Changing a minibinder against an Acinetobacter type IV pilin

The target is a type IV pilin protein from an unclassified Acinetobacter.

Target sequence: MKKSQLRAAQNDLVALSLVFENYYQRNLSYPNVDYADTNALIASTAFPQWSPSKKEIFEFSSAKVNAGKGYELLATAKSSSNLNGCILKITNTNTRTATTSCEGKTSW

Starting minibinder: NNFSEKEEKDIAYLVAILKSFVEMNEIEGEGLTDEEVFQKRKKLFLGIGYSAEVAEEAYRRYKAQ

A model of the two together, with the target as the first chain:
Amino acid sequence: MKKSQLRAAQNDLVALSLVFENYYQRNLSYPNVDYADTNALIASTAFPQWSPSKKEIFEFSSAKVNAGKGYELLATAKSSSNLNGCILKITNTNTRTATTSCEGKTSW
Amino acid sequence: NNFSEKEEKDIAYLVAILKSFVEMNEIEGEGLTDEEVFQKRKKLFLGIGYSAEVAEEAYRRYKAQ
């Protein structure tokens, strides 16, 4: 259960990172705004067709870096999940970090 | 003042998440203080819909541990 939930969130983050890279190809910048939660990401016209596979397990967010020259994407485990405290992160430099609450891994 | 039952659950959750952001700062070697980590991530908490009062209480409890 937890392993499949983690893998799903990791896949959702990778999919979101590809959407951000596609945005860069079209705009010559990453989005120069933060998207605080999953609903903000889904509602954005900049990211058509992206949605997470397990909305109830992880909350997704993005933060701009260096005025749109980079990004951080997060999957933060919701309080109702078995993974409380788990945060997964991917960046535009492909740094992939996890907290130890993600079953002891610090990278992915 | 006392927090509602829902707010108490939210505070406990945010304490756990803040601990994880502090840990992530350490793993990545970013070099931020705990307060800098909190201020950086407070914007996220507010953007999700938590009140500033709940977020600040979570930080106060985090520091008290």

All structures and outcomes here are computed predictions, and none comes from a laboratory measurement.

What does A16K+E28T, in the binder's first helix, do to the starting design? The mutant outperforms it by a wide margin in silico and becomes the running best. Binder A16 only grazes the target loop at N84 and G85, whereas the longer K16 lies against it. T28 gives up the glutamate's salt bridge to target K89 and hydrogen bond to target T97, though it still touches T97. Binder Y13 also gains contact with target N84. Better coverage of that loop may explain the gain, but neither change can be credited alone.

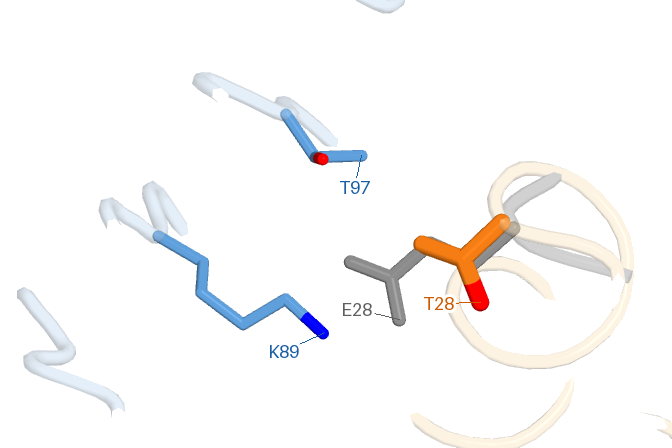
E28T beside target K89 and T97, with the old side chain in gray, the new one in orange and target residues in blue. These views use one predicted model apiece and draw its polar contacts as dashes; the description keeps to bonds found in a majority of the models.

How does I17Q+S20M, in the same helix, compare with the running best? It is far less likely to bind, by the model. Binder I17 rests on target T76, while binder S20 hydrogen-bonds to the backbone of target G85 and touches I87 and T99. The mutant cannot be placed reliably, so its own contacts are unknown. Glutamine brings a polar group to a nonpolar contact, and methionine adds bulk while removing a hydroxyl. Either could be responsible.

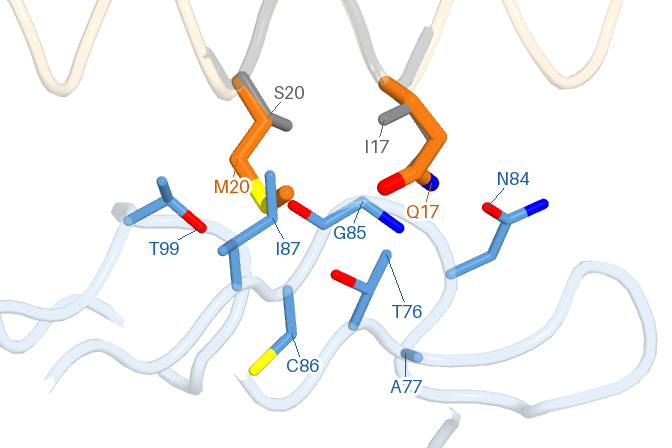
I17Q+S20M laid onto the earlier pose, with target residues including T76, G85, I87 and T99.

What about A55I, in the binder's third helix? This change is predicted to be harmless but no real help, so it is not kept. Neither alanine nor isoleucine makes lasting contact with the target here, which probably leaves the extra nonpolar surface with no role in binding.

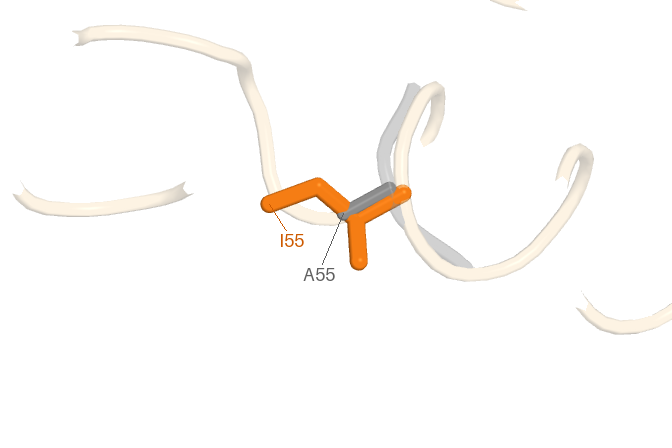
A55I, with no target residue close enough to be drawn.

What happens with K16A+F21L? The pair is expected to reduce affinity sharply. In the running best, binder K16 covers target N84 and G85, and the ring of binder F21 sits on L74 and I87, a hydrophobic patch on the target's strands. Both replacements are smaller, and the model finds no dependable binding position. Leucine is still hydrophobic but may cover the patch less well, although its effect cannot be separated from the loss of the lysine.

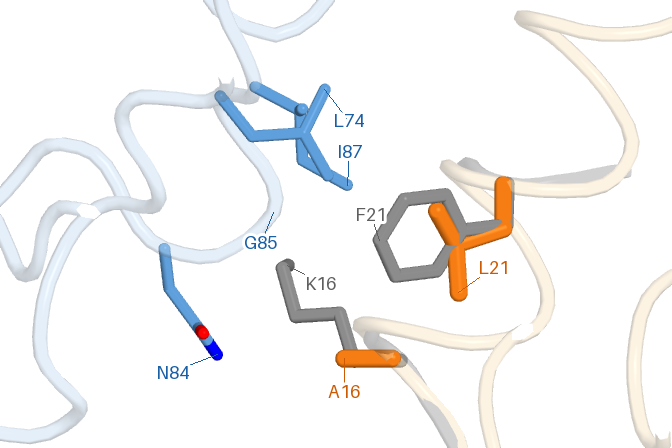
K16A+F21L with target L74, N84, G85 and I87.

How does the first helix respond to M24F? The mutant badly underperforms the running best in silico. Binder M24 nestles among target I87, K89, T97 and T99, and with phenylalanine there the placement of the binder becomes uncertain. Since this is the only change, it suggests that being hydrophobic is not enough: a flexible, unbranched methionine can probably adapt to a space that a rigid ring cannot.

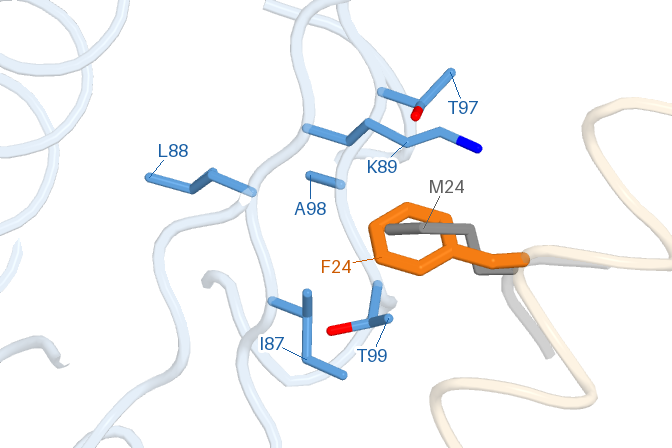
M24F with target residues including I87, K89, T97 and T99.

Does D34P, in the second helix, make a difference? Predicted binding is essentially unchanged, and the running best stays. Binder position 34 has no persistent contact with the target before or after. Proline often disrupts helices, but this position is near the start of one, where its ring is usually easier to accommodate.

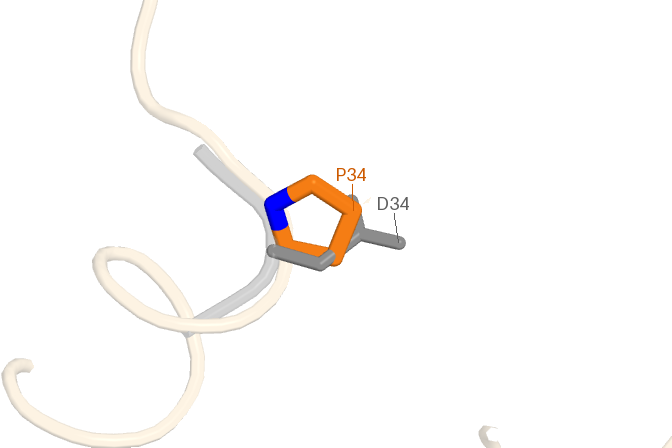
D34P, with no target residue near enough to appear.

What comes of L44P+I48A, further along that helix? Together these changes are predicted to be very harmful. Binder L44 leans on target A36, and binder I48 just brushes target A36 and D37. Neither replacement holds a contact with that loop, and binder R41 also loses its salt bridge to target E72. A proline within the helix may distort it enough to displace R41, though the smaller side chain at 48 could contribute too.

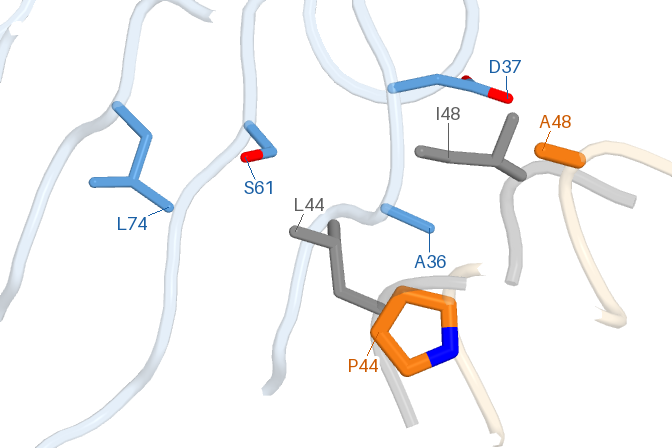
L44P+I48A with target A36, D37, S61 and L74.

What is the effect of K40L, also in the second helix? By the model, binding becomes much less likely. In the running best, binder K40 forms a salt bridge with E72 on a target strand. Leucine has no charge to offer that glutamate, and the mutant has no well-defined position on the target. This single change suggests that the charge pair helps hold the second helix in place.

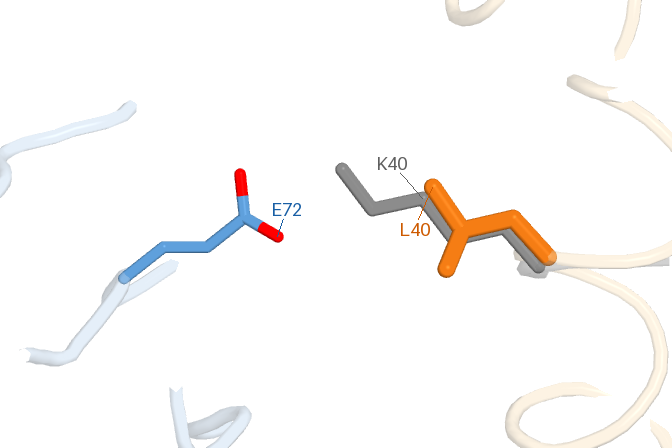
K40L beside target E72.

How does E23A+I27V fare in the first helix? A large drop in affinity is expected. Binder E23 lies against target T99 and T100 and hydrogen-bonds to both the backbone and the side chain of T100, while binder I27 touches target T97 and T106. The model cannot settle on a complex for the mutant. Alanine cannot make the glutamate's hydrogen bonds and valine has less reach than isoleucine, so both may loosen the hold on this threonine-rich region.

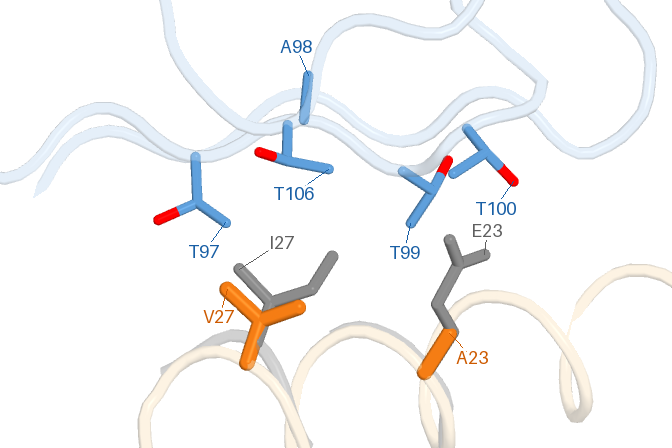
E23A+I27V laid onto the earlier pose, with target residues including T97, T99, T100 and T106.

What if the changes are K16R+I27V? This mutant underperforms the running best in silico, clearly but not drastically. Binder R16 keeps the contacts with target N84 and G85 and adds a hydrogen bond to the N84 backbone. Binder V27 still touches target T106 but no longer reaches T97. That lost contact is a plausible cause, although arginine may carry a cost of its own. An added hydrogen bond does not guarantee a better prediction.

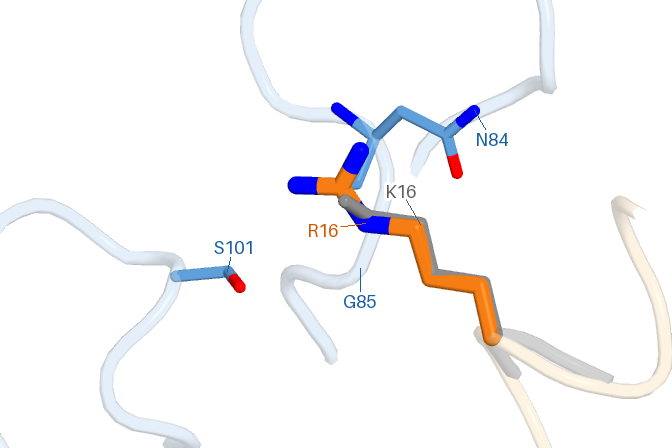
K16R with target N84, G85 and S101.

Where does K16L+I17V stand? It falls far behind the running best in predicted binding. The original binder residues contact target N84 and G85 from position 16 and target T76 from position 17, but the mutant's arrangement is too uncertain to read. Leucine may suit the polar loop less well than lysine, and valine is both shorter than isoleucine and less favorable in a helix. The pair does not reveal which matters more.

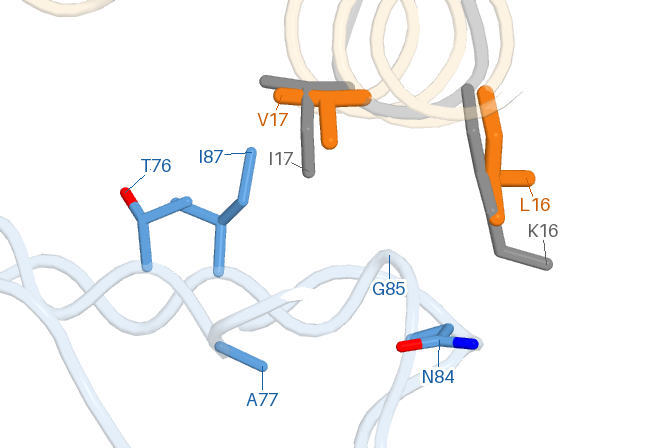
K16L+I17V with target residues including T76, N84 and G85.

What does the model make of E23P+L44Q, one change in each of the first two helices? It predicts severe harm. The mutant yields no trustworthy complex. Proline removes the side chain with which binder E23 hydrogen-bonds to target T100, and it may also bend the first helix. Glutamine puts a polar group where binder L44 meets the small, nonpolar target A36. Both are reasonable suspects.

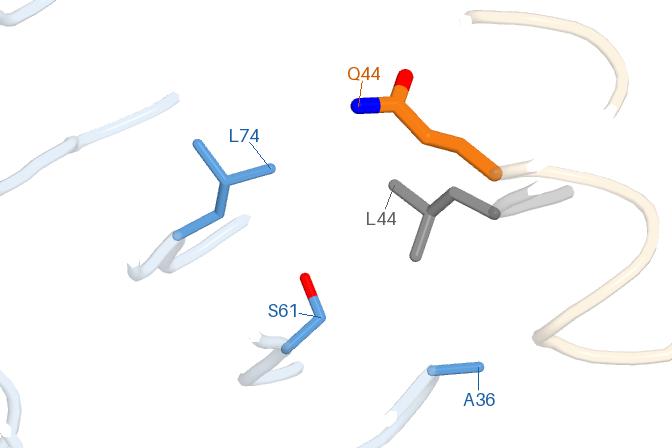
L44Q laid onto the earlier pose, with target A36, S61 and L74.

How does I17T+T28D turn out? The mutant is much less likely to bind, by the model, and it sits differently on the target. Binder position 17 moves from target T76 to target L18, and position 28 leaves target T97 and only skims target S4. These contacts reflect the relocation more than they explain it. A smaller, more polar residue at 17 may weaken the original fit, and aspartate, a poor helix former, may add to the problem.

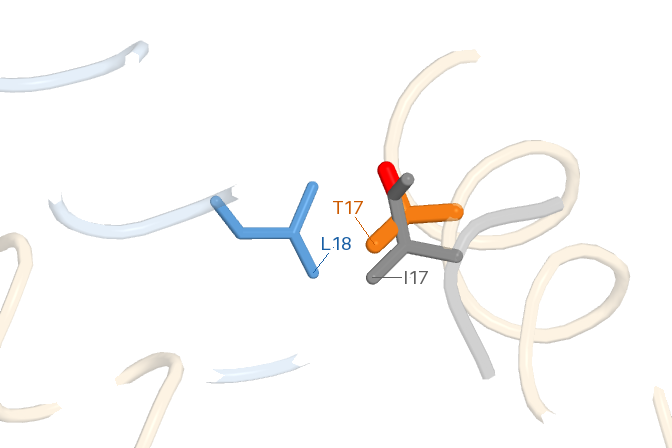
I17T beside target L18, with the old binder laid onto the new pose.

What follows from R41P, in the second helix? This change is expected to reduce affinity greatly. Binder R41 forms a salt bridge with target E72, despite lying near the like charge of target K89, and proline makes no lasting contact. Its neighbors shift as well: binder L44 trades target A36 for T76, binder K40 meets target A63, and binder I48 settles against target D37. The cost probably reflects the lost charge pair, a distorted helix, or both.

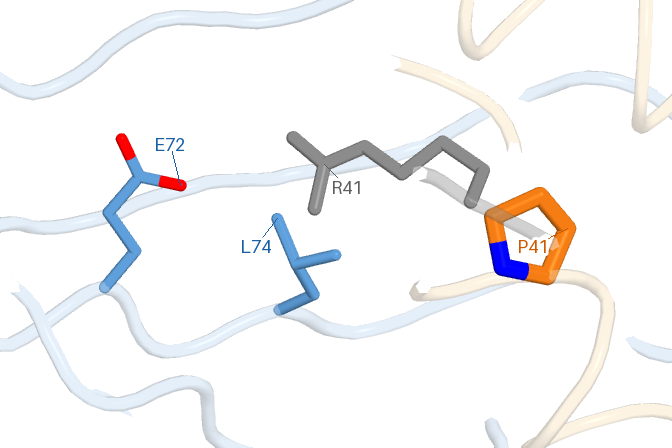
R41P with target E72 and L74.

What is the result of K16A+E36Q? The mutant performs far below the running best in silico, and the model is unsure where it sits. Binder E36, in the second helix, has no regular contact with the target, whereas binder K16 lies along target N84 and G85. Shortening the lysine is therefore the likelier cause, in line with the gain when K16 was introduced. An indirect effect of removing the charge at 36 remains possible.

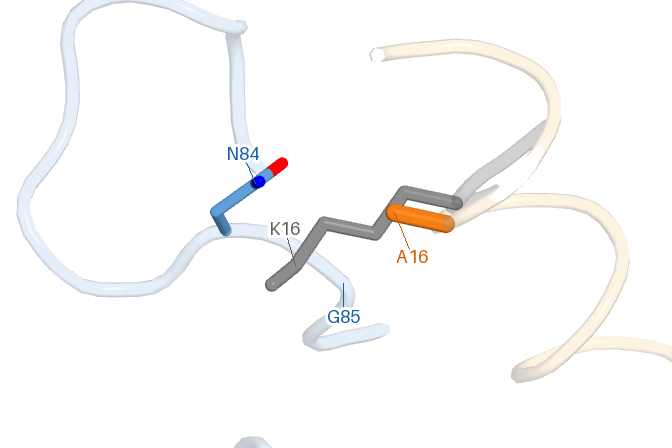
K16A with target N84 and G85.

What does I48W do in the second helix? It is expected to enhance affinity substantially, and the mutant becomes the running best. Binder I48 scarcely reaches target A36 and D37. W48 hydrogen-bonds to the backbone of target A36 and lies against E59 and T76 on the target's strands. Tryptophan's broad ring and its NH donor appear to suit this site, linking the loop and the strands. Binder E30 is also no longer close to the like charge of target E72, which may help.

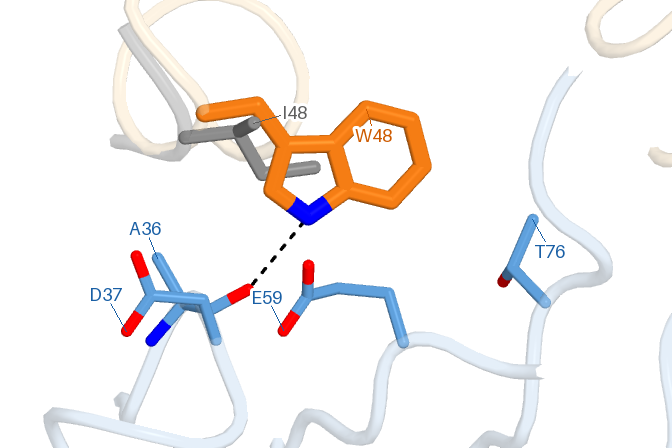
I48W with target A36, D37, E59 and T76.

The best design overall carries A16K+E28T+I48W. It far outperforms the starting design in silico, and its interface is predicted with confidence.

Final minibinder: NNFSEKEEKDIAYLVKILKSFVEMNEITGEGLTDEEVFQKRKKLFLGWGYSAEVAEEAYRRYKAQ

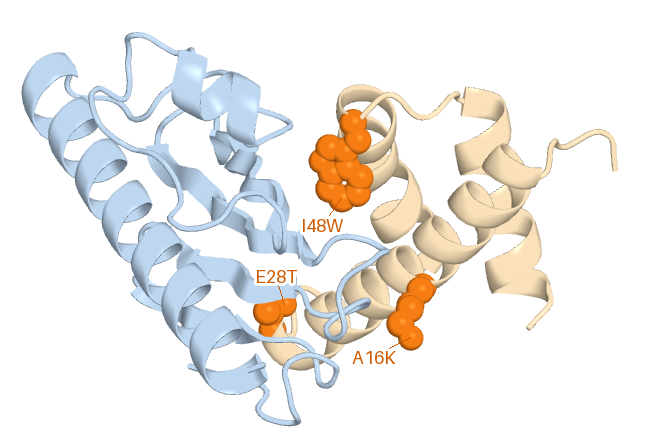
The whole final complex, with the target in pale blue, the binder in pale orange and the side chains that differ from the start as orange spheres.

For this target, the predictions favor a first helix that lays nonpolar side chains across the strands: binder I17 on target T76, F21 on L74 and I87, a flexible M24 among I87, K89, T97 and T99, and I27 reaching T97 and T106. Polar groups secure the edges, with binder Y13, a small S20 and E23 hydrogen-bonding to target A77, G85 and T100 respectively. A long, charged K16 covers the target loop at N84 and G85, and threonine serves at binder position 28. Most of these preferences come from paired changes, and Y13 is never varied, so they are less certain than the preference for methionine over phenylalanine at 24.

On the second helix, the predictions favor positive side chains at binder positions 40 and 41 facing target E72, leucine at 44 against target A36, and tryptophan at 48 spanning target A36, E59 and T76. They argue against a rigid ring at 24, loss of the charge at 40, proline within the contacting stretches of either helix, and mutants that shorten the first helix's contacting side chains. The changes tried at binder positions 34 and 55, away from the target, make little predicted difference.